Minibinder design against a jacalin-type lectin domain-containing protein from Hibiscus syriacus

Target sequence: MSFPEMIKVGPVGNDRSGGEWDEKGNDRIIEIYISYCSYYIASLQFKYVNPQGMQVLSRLHGISNGSHFNVVKLNSSEYLTGVKGKCCFHIESLTFITNAREFGPFGAVNTRSREFNFQFGLNRRFGGFFGHTKNGCLTSIGAYLKTRDE

Starting binder sequence: GKLKSEVSIVFFKNVDGSKEIQINGKDHSLADLQKKIKGKSEKEQIKEMKKFLRKLLKKVRASDRKVDLMVELLLTFLNQ

Here is the predicted structure of the unmutated complex.
């Protein structure tokens, strides 16, 4: 397997137990499916475009049983430039940031946790997400960043 | 210790508004850096950020490319 040179952003949250998932190289995300409630993120799933130009659904990370559900849909010129949110023992909230707008916050509204901030920049460096899930809850999240422009 | 080849970076904003950078799991305050760069040109800010990051990365094998990327991310975060 050959990927461009990357660094990690994160992970944040609890990455010491639970089920690990890894979307390294799945960088061209066009949709994000989010199930959540007022306290946590229950699941994430991504639709991305593979190197052959085909749309692909990732595995479901978590259990899609939150009281709320949203789909983040990126326009053709849109790309992820960051993620912010709050975490403690688990991921409490997520906001996805593009070159055009923000989607969120999803999850908890008012927590006392510090806010993490993933910066991907404006040069399309996002290289895929990774994280952990446990008991139907997103417990950690991180991302890969390419060190070279594409 | 031994030099690590992997780099992990996260920015945090605390409830009191203070900002931190976490590198390979270790938190560092950005308060002194923010004071040093206040009022400087972007070129001078980049110089100070590079010096700051090089000090934090003493035990990490980080290429110039990785450091330049981290400077770009730090500049973006501090200008928010």
């Amino acid at each position: 397997m050959s990927f461009p040179e990357m660094i990690k952003v994160g992970p944040v949250g609890n990455d010491r137990s639970g089920g690990e998932w890894d979307e390294k190289g799945n960088d061209r995300i066009i949709e994000i499916y989010i199930s959540y409630c007022s306290y946590y993120i229950a699941s994430l799933q991504f639709k991305y475009v593979n190197p052959q130009g085909m749309q692909v659904l990732s595995r479901l990370h978590g259990i899609s049983n939150g009281s709320h559900f949203n789909v983040v849909k990126l326009n053709s010129s849109e790309y992820l430039t960051g993620v912010k949110g709050k975490c403690c023992f688990h991921i409490e909230s997520l906001t996805f940031i593009t070159n055009a707008r923000e989607f969120g916050p999803f999850g908890a509204v008012n927590t006392r946790s510090r806010e993490f901030n993933f910066q991907f920049g404006l040069n399309r460096r996002f290289g895929g997400f990774f994280g952990h899930t446990k008991n139907g809850c997103l417990t950690s999240i991180g991302a890969y960043l390419k060190t070279r422009d594409e | 210790g031994k030099l690590k080849s992997e780099v992990s970076i996260v920015f945090f904003k605390n409830v009191d508004g203070s900002k931190e950078i976490q590198i390979n799991g270790k938190d560092h305050s950005l308060a002194d850096l923010q004071k040093k760069i206040k009022g400087k040109s972007e070129k001078e800010q980049i110089k100070e950020m590079k010096k700051f990051l090089r000090k934090l990365l003493k035990k990490v094998r980080a290429s110039d490319r990785k450091v330049d990327l981290m400077v770009e991310l730090l500049l973006t975060f501090l200008n928010q």

All structures were modelled and all effects on binding predicted from them, not measured.

1. Predicted binding after p.Gln80Glu was about the same, and the starting design was kept. The binder's last residue hydrogen-bonded to target Gln119 as either amide or acid, suggesting that the charge mattered little there.

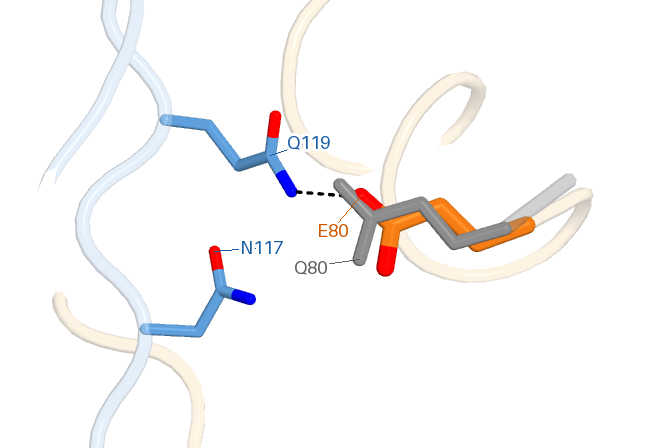
The p.Gln80Glu change, with the old side chain in gray, the new one in orange, and target Asn117 and Gln119 in blue. Here and below, any dashes link polar atoms that lie close in one sampled model; some don't hold up in repeat predictions, and the text doesn't count them.

2. With p.Gln22Tyr + p.Leu69Glu + p.Glu72Thr in place, predicted binding fell sharply, and the binder could not be placed reliably. In its third helix, Leu69 had rested against target Ile7, Arg125 and Thr147, while Glu72 formed a salt bridge with that arginine. Burying an acid and removing an ion pair could both hurt, although no single change can be blamed.

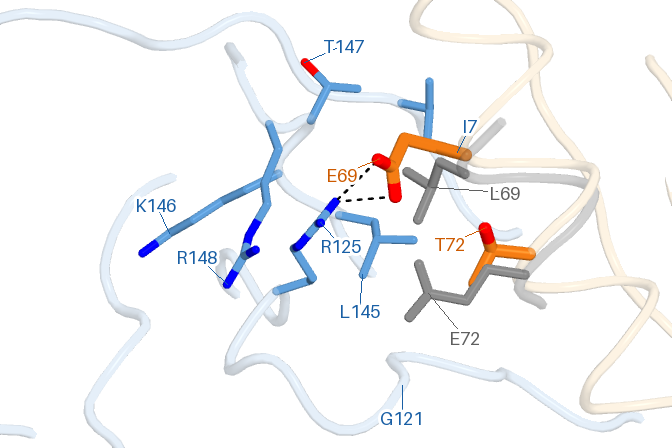
The p.Leu69Glu + p.Glu72Thr changes near target Ile7, Arg125 and Thr147.

3. With p.Phe77Val, the binder was expected to bind less tightly. The ring, also on the third helix, had lain against target Asn117, whereas valine met target Gln119. Its smaller surface and poorer fit to a helix may have outweighed the packing gained elsewhere.

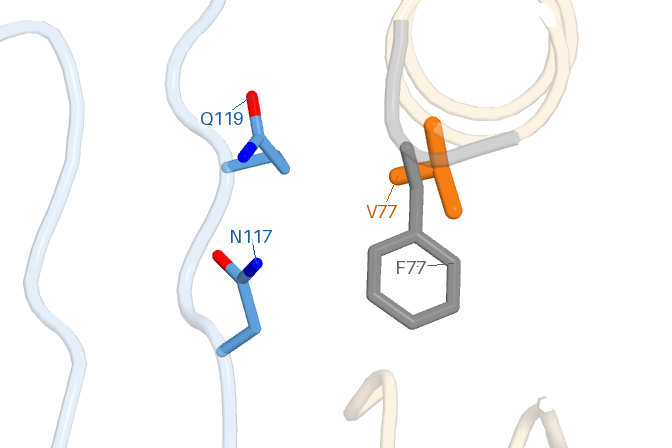
The p.Phe77Val change beside target Asn117 and Gln119.

4. With p.Ser63Lys, the binder ranked alongside the best design so far in predicted binding. Both residues at this loop position only grazed target Glu5, so the added positive charge produced no salt bridge.

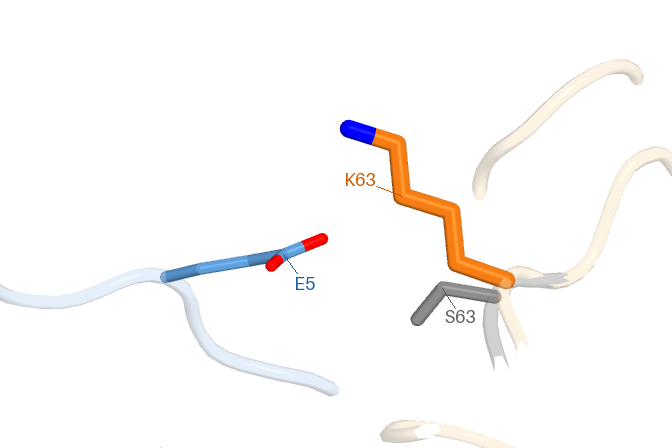
The p.Ser63Lys change beside target Glu5.

5. With p.Phe12Leu + p.Arg65Phe + p.Leu69Pro, the modelled complex seemed far more loosely bound and had no dependable arrangement. Phe12, on the binder's first strand, had packed against target Val12, Arg114 and Phe116, and binder Arg65 had paired with target Glu5. Proline at 69 could also have disrupted the third helix, but the effects cannot be separated.

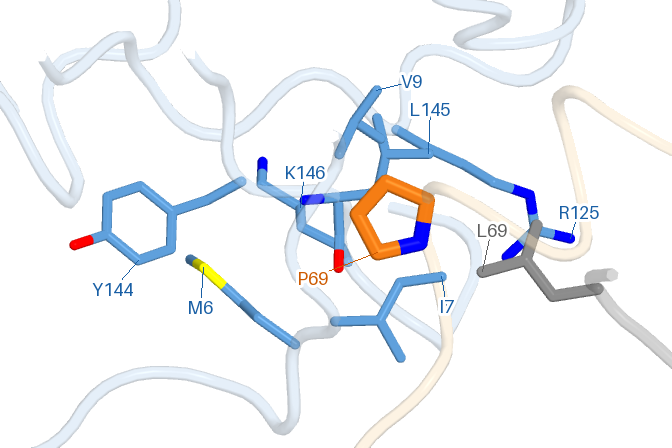
The p.Leu69Pro change, laid onto the earlier design's pose, near target Ile7, Arg125 and Leu145.

6. Carrying p.Ser8Asn + p.Ile9Phe + p.Phe12Lys, the binder was predicted to bind far worse, and no convincing binding mode emerged. Binder Ser8 had hydrogen-bonded to the backbone of target Gly10, and binder Ile9 had paired backbone to backbone with target Lys8 and Gly10. Larger side chains here, together with a charge replacing the Phe12 ring, may have unseated the first strand.

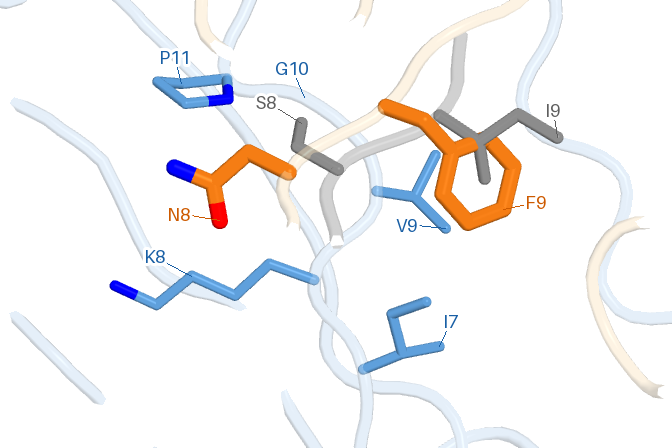
The p.Ser8Asn + p.Ile9Phe changes along target Ile7 to Pro11.

7. Computed binding after p.Ser8Tyr + p.Phe11Tyr + p.Arg65Gln was much weaker. Binder Tyr8 traded serine's hydrogen bond for packing against target Lys8 and Gly10. Binder Tyr11 kept the backbone bond to target Asn117 but left target Gln119, and binder Gln65 retained target Thr147 while losing the salt bridge to target Glu5. Any of these might have contributed.

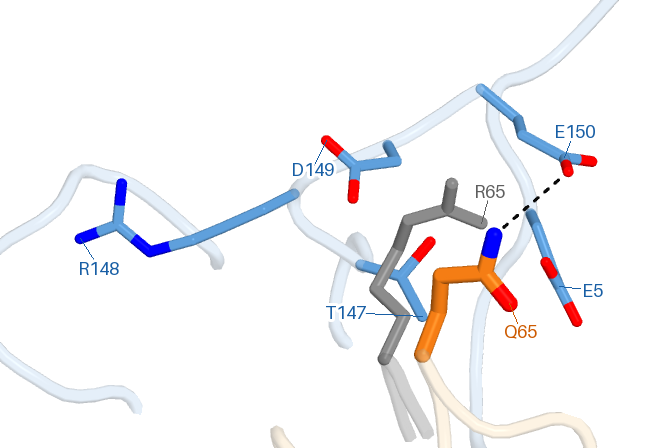
The p.Arg65Gln change near target Glu5, Thr147 and Arg148.

8. With p.Gln22Arg in place, predicted binding rose, and this variant became the best design so far. Gln22, on the binder's second strand, had scarcely reached target Arg114. The new arginine sat close to that like charge, which would ordinarily be unfavorable, so the contacts do not explain the gain.

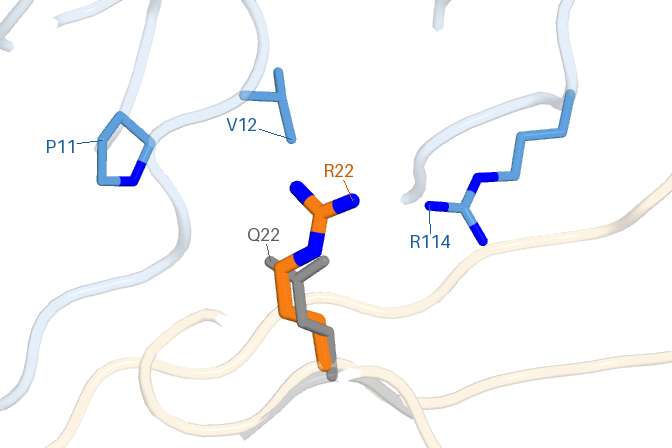
The p.Gln22Arg change near target Pro11, Val12 and Arg114.

9. With p.Lys66Arg, the binder was expected to bind about as tightly, and the change was not kept. From the third helix, arginine preserved lysine's salt bridge to target Glu5 and its packing against target Ile7. Binder Glu72 lost its salt bridge to target Arg125 with no evident net cost.

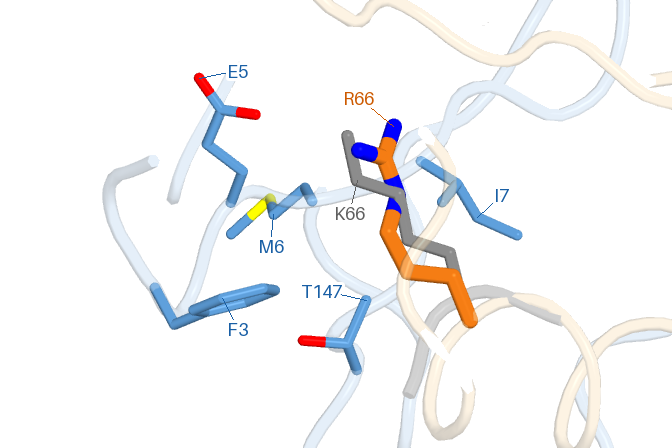
The p.Lys66Arg change beside target Glu5 and Ile7.

10. With p.Arg22Val, the binder ranked far below the best design so far in predicted binding. Valine made no lasting contact with the target. The first strand also loosened, with binder Val10 leaving target Gly10 and binder Phe11 leaving target Asn117 and Gln119. Position 22 may prefer a long, flexible polar side chain, though why is unclear.

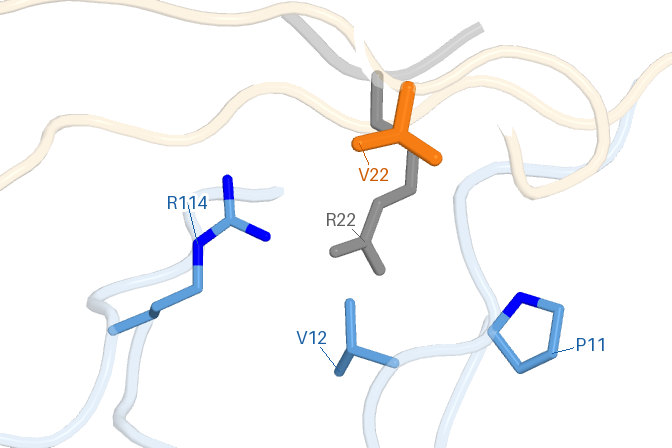
The p.Arg22Val change near target Pro11, Val12 and Arg114.

11. With p.Lys66Tyr, the modelled complex seemed about as tightly bound, and lysine stayed. The ring gave up the salt bridge to target Glu5 and lay against target Phe3 and Ile7. That packing perhaps offset both this loss and the broken bonds from binder Glu6, Val7 and Ile9 to target Lys8.

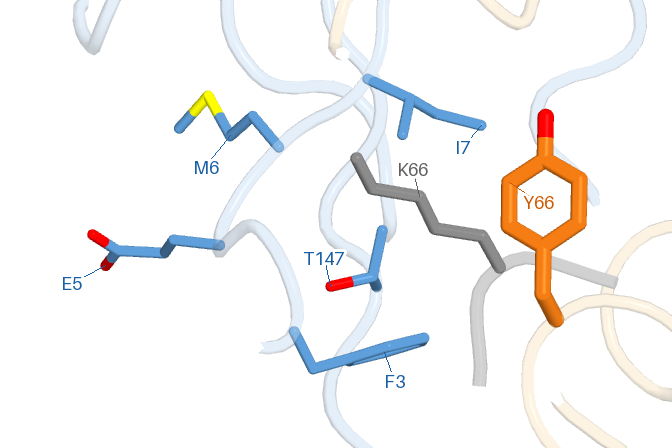
The p.Lys66Tyr change near target Phe3, Glu5 and Ile7.

12. Carrying p.Val10Phe + p.Leu69Phe + p.Glu72Asp, the binder was predicted to bind far worse. Binder Phe10 gained contact with target Phe116, and binder Phe69 with target Leu145. However, the shorter Asp72 lost glutamate's bonds to target Asn123 and Arg125, and binder Phe11 and Phe12 shed contacts too. Crowding by the rings or the acid's reduced reach could have been responsible.

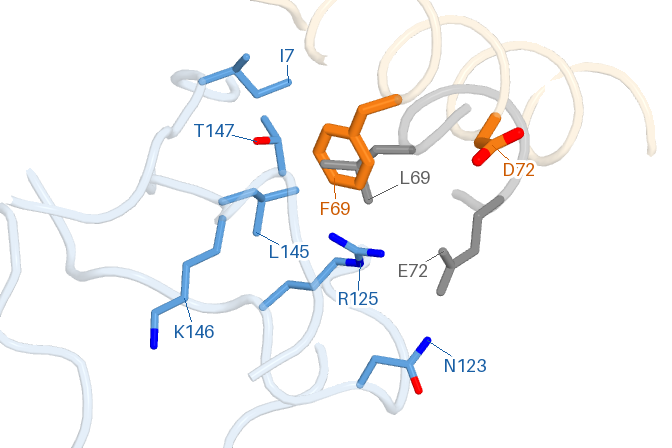
The p.Leu69Phe + p.Glu72Asp changes near target Asn123, Arg125 and Leu145.

13. Predicted binding after p.Ser8Val was much weaker. Valine pressed against target Lys8 and Gly10 but could not replace serine's hydrogen bond to the Gly10 backbone. Since the variants with asparagine and tyrosine here also fared badly, there is probably little room beside the paired strands.

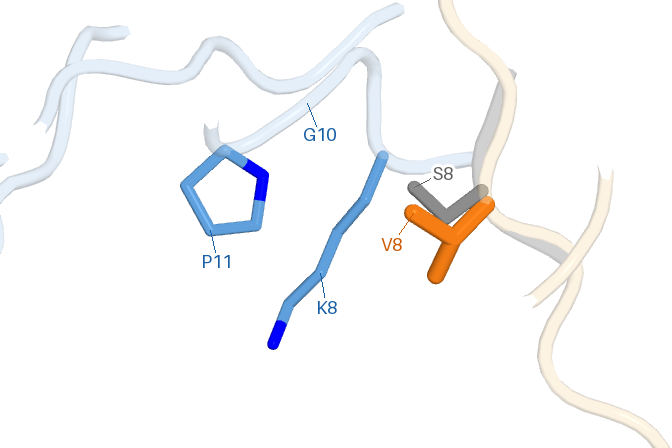
The p.Ser8Val change beside target Lys8, Gly10 and Pro11.

14. With p.Arg65Gly in place, computed binding stayed roughly level, and arginine was retained. It had paired with target Glu5 and packed against target Thr147 and Arg148, whereas glycine merely brushed target Asp149. Relief of the repulsion from Arg148 may have balanced those losses.

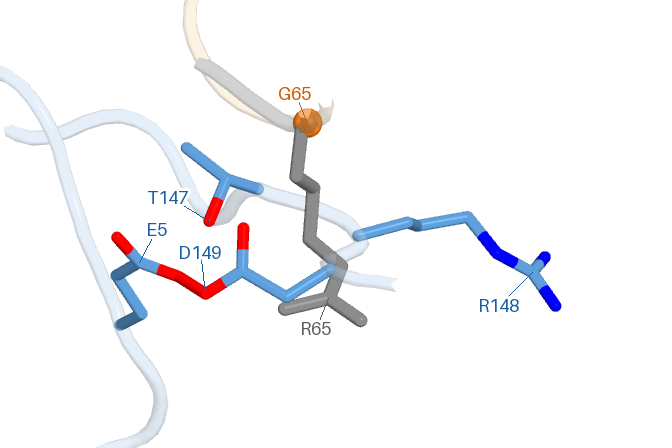
The p.Arg65Gly change near target Glu5, Arg148 and Asp149.

15. With p.Glu6Asp + p.Ile9Lys + p.Phe12Trp, the binder was expected to bind far less tightly, and its position on the target became uncertain. The changes shortened the loop acid that had paired with target Lys8, put a charge into the first strand and enlarged that strand's ring at 12. Which mattered most is unresolved.

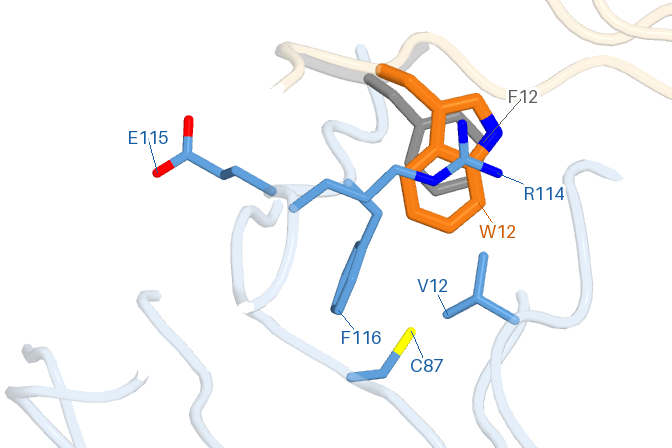
The p.Phe12Trp change near target Val12, Arg114 and Phe116.

16. With p.Lys4Ser + p.Lys19Asn + p.Thr76Leu, the binder ranked above the best design so far in predicted binding, and all three changes were carried forward. Binder positions 4 and 19 had no stable target contact before or after. On the third helix, Leu76 packed against target Gln119, which threonine had only skimmed. Leucine's greater reach and preference for helices offer a plausible explanation, but it was not tested alone. The gain came despite binder Val10 leaving target Phe118 and binder Phe11 leaving target Asn117 and Gln119, so those contacts appeared dispensable.

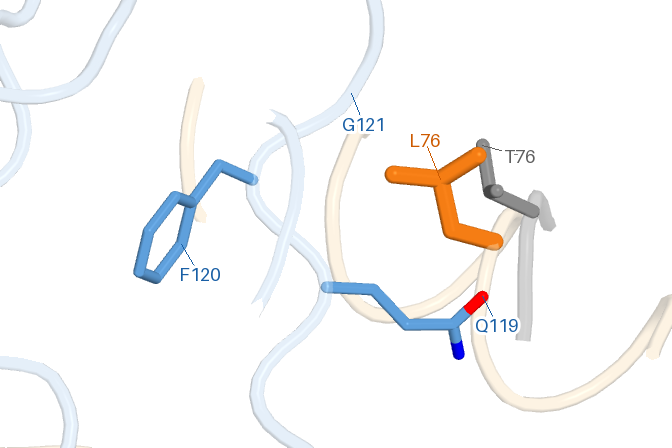
The p.Thr76Leu change beside target Gln119, Phe120 and Gly121.

17. With p.Ser8Ala + p.Val10Ala + p.Glu20Thr, the modelled complex seemed about as tightly bound, and the variant was set aside. Both alanines made only glancing contact around target Gly10. In possible compensation, binder Thr20 hydrogen-bonded to target Arg114, binder Lys13 paired with the backbone of target Glu115, and binder Val15 met target Arg112 and Ser113. The tolerance of alanine suggests that small size matters more at binder position 8 than the hydrogen bond.

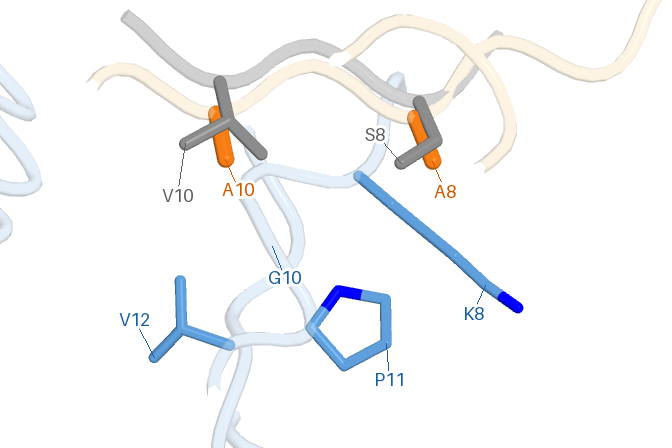
The p.Ser8Ala + p.Val10Ala changes near target Lys8, Gly10 and Val12.

18. Carrying p.Asn14Asp, the binder was predicted to bind much like the best design so far, which was kept. Neither side chain at this first-strand position engaged the target consistently, which probably explains the indifference.

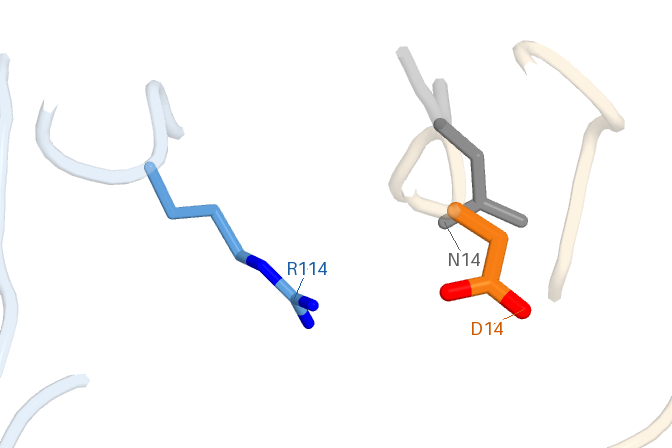
The p.Asn14Asp change with target Arg114.

The best design overall carried p.Lys4Ser + p.Lys19Asn + p.Gln22Arg + p.Thr76Leu. Its interface was modelled with confidence, and it was predicted to bind far better than the start.

Final binder sequence: GKLSSEVSIVFFKNVDGSNEIRINGKDHSLADLQKKIKGKSEKEQIKEMKKFLRKLLKKVRASDRKVDLMVELLLLFLNQ

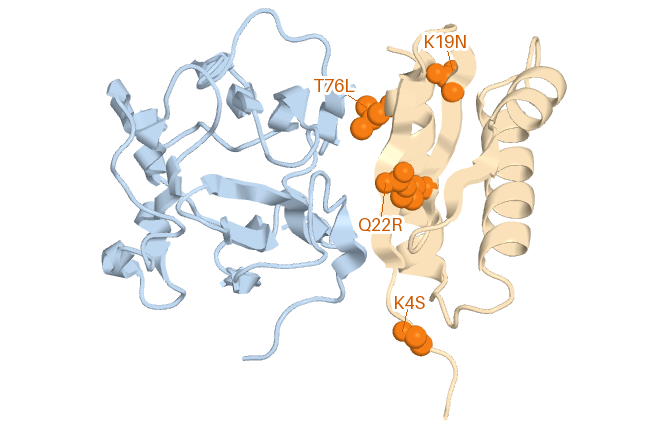
The final complex, with the target in pale blue, the binder in pale orange and the side chains that differ from the start as orange spheres.

The predictions favor a binder that holds this target with a strand and a helix. On the strand, Val7 and Ile9 pair with the target backbone at Lys8 and Gly10, while Val10 and Phe12 supply nonpolar packing against target Val12 and Arg114. Binder position 8 should stay small, as in serine. On the second strand, arginine is favored at 22 over glutamine and especially valine, despite the nearby positive charge.

On the helix, the predictions favor Leu69 against target Ile7, Arg125, Leu145 and Thr147, Leu73 against target Leu145, and the long acid Glu72 reaching target Asn123 and Arg125. Leu76 adds packing against target Gln119, though none of these four positions was changed alone. Phenylalanine is preferred to valine at binder position 77, while positions 14, 63, 65, 66 and 80 tolerated the single changes tried. The combinations to avoid are those that replace binder Ile9 and Phe12 together, or that put an acid, proline or a ring at 69 alongside other interface changes.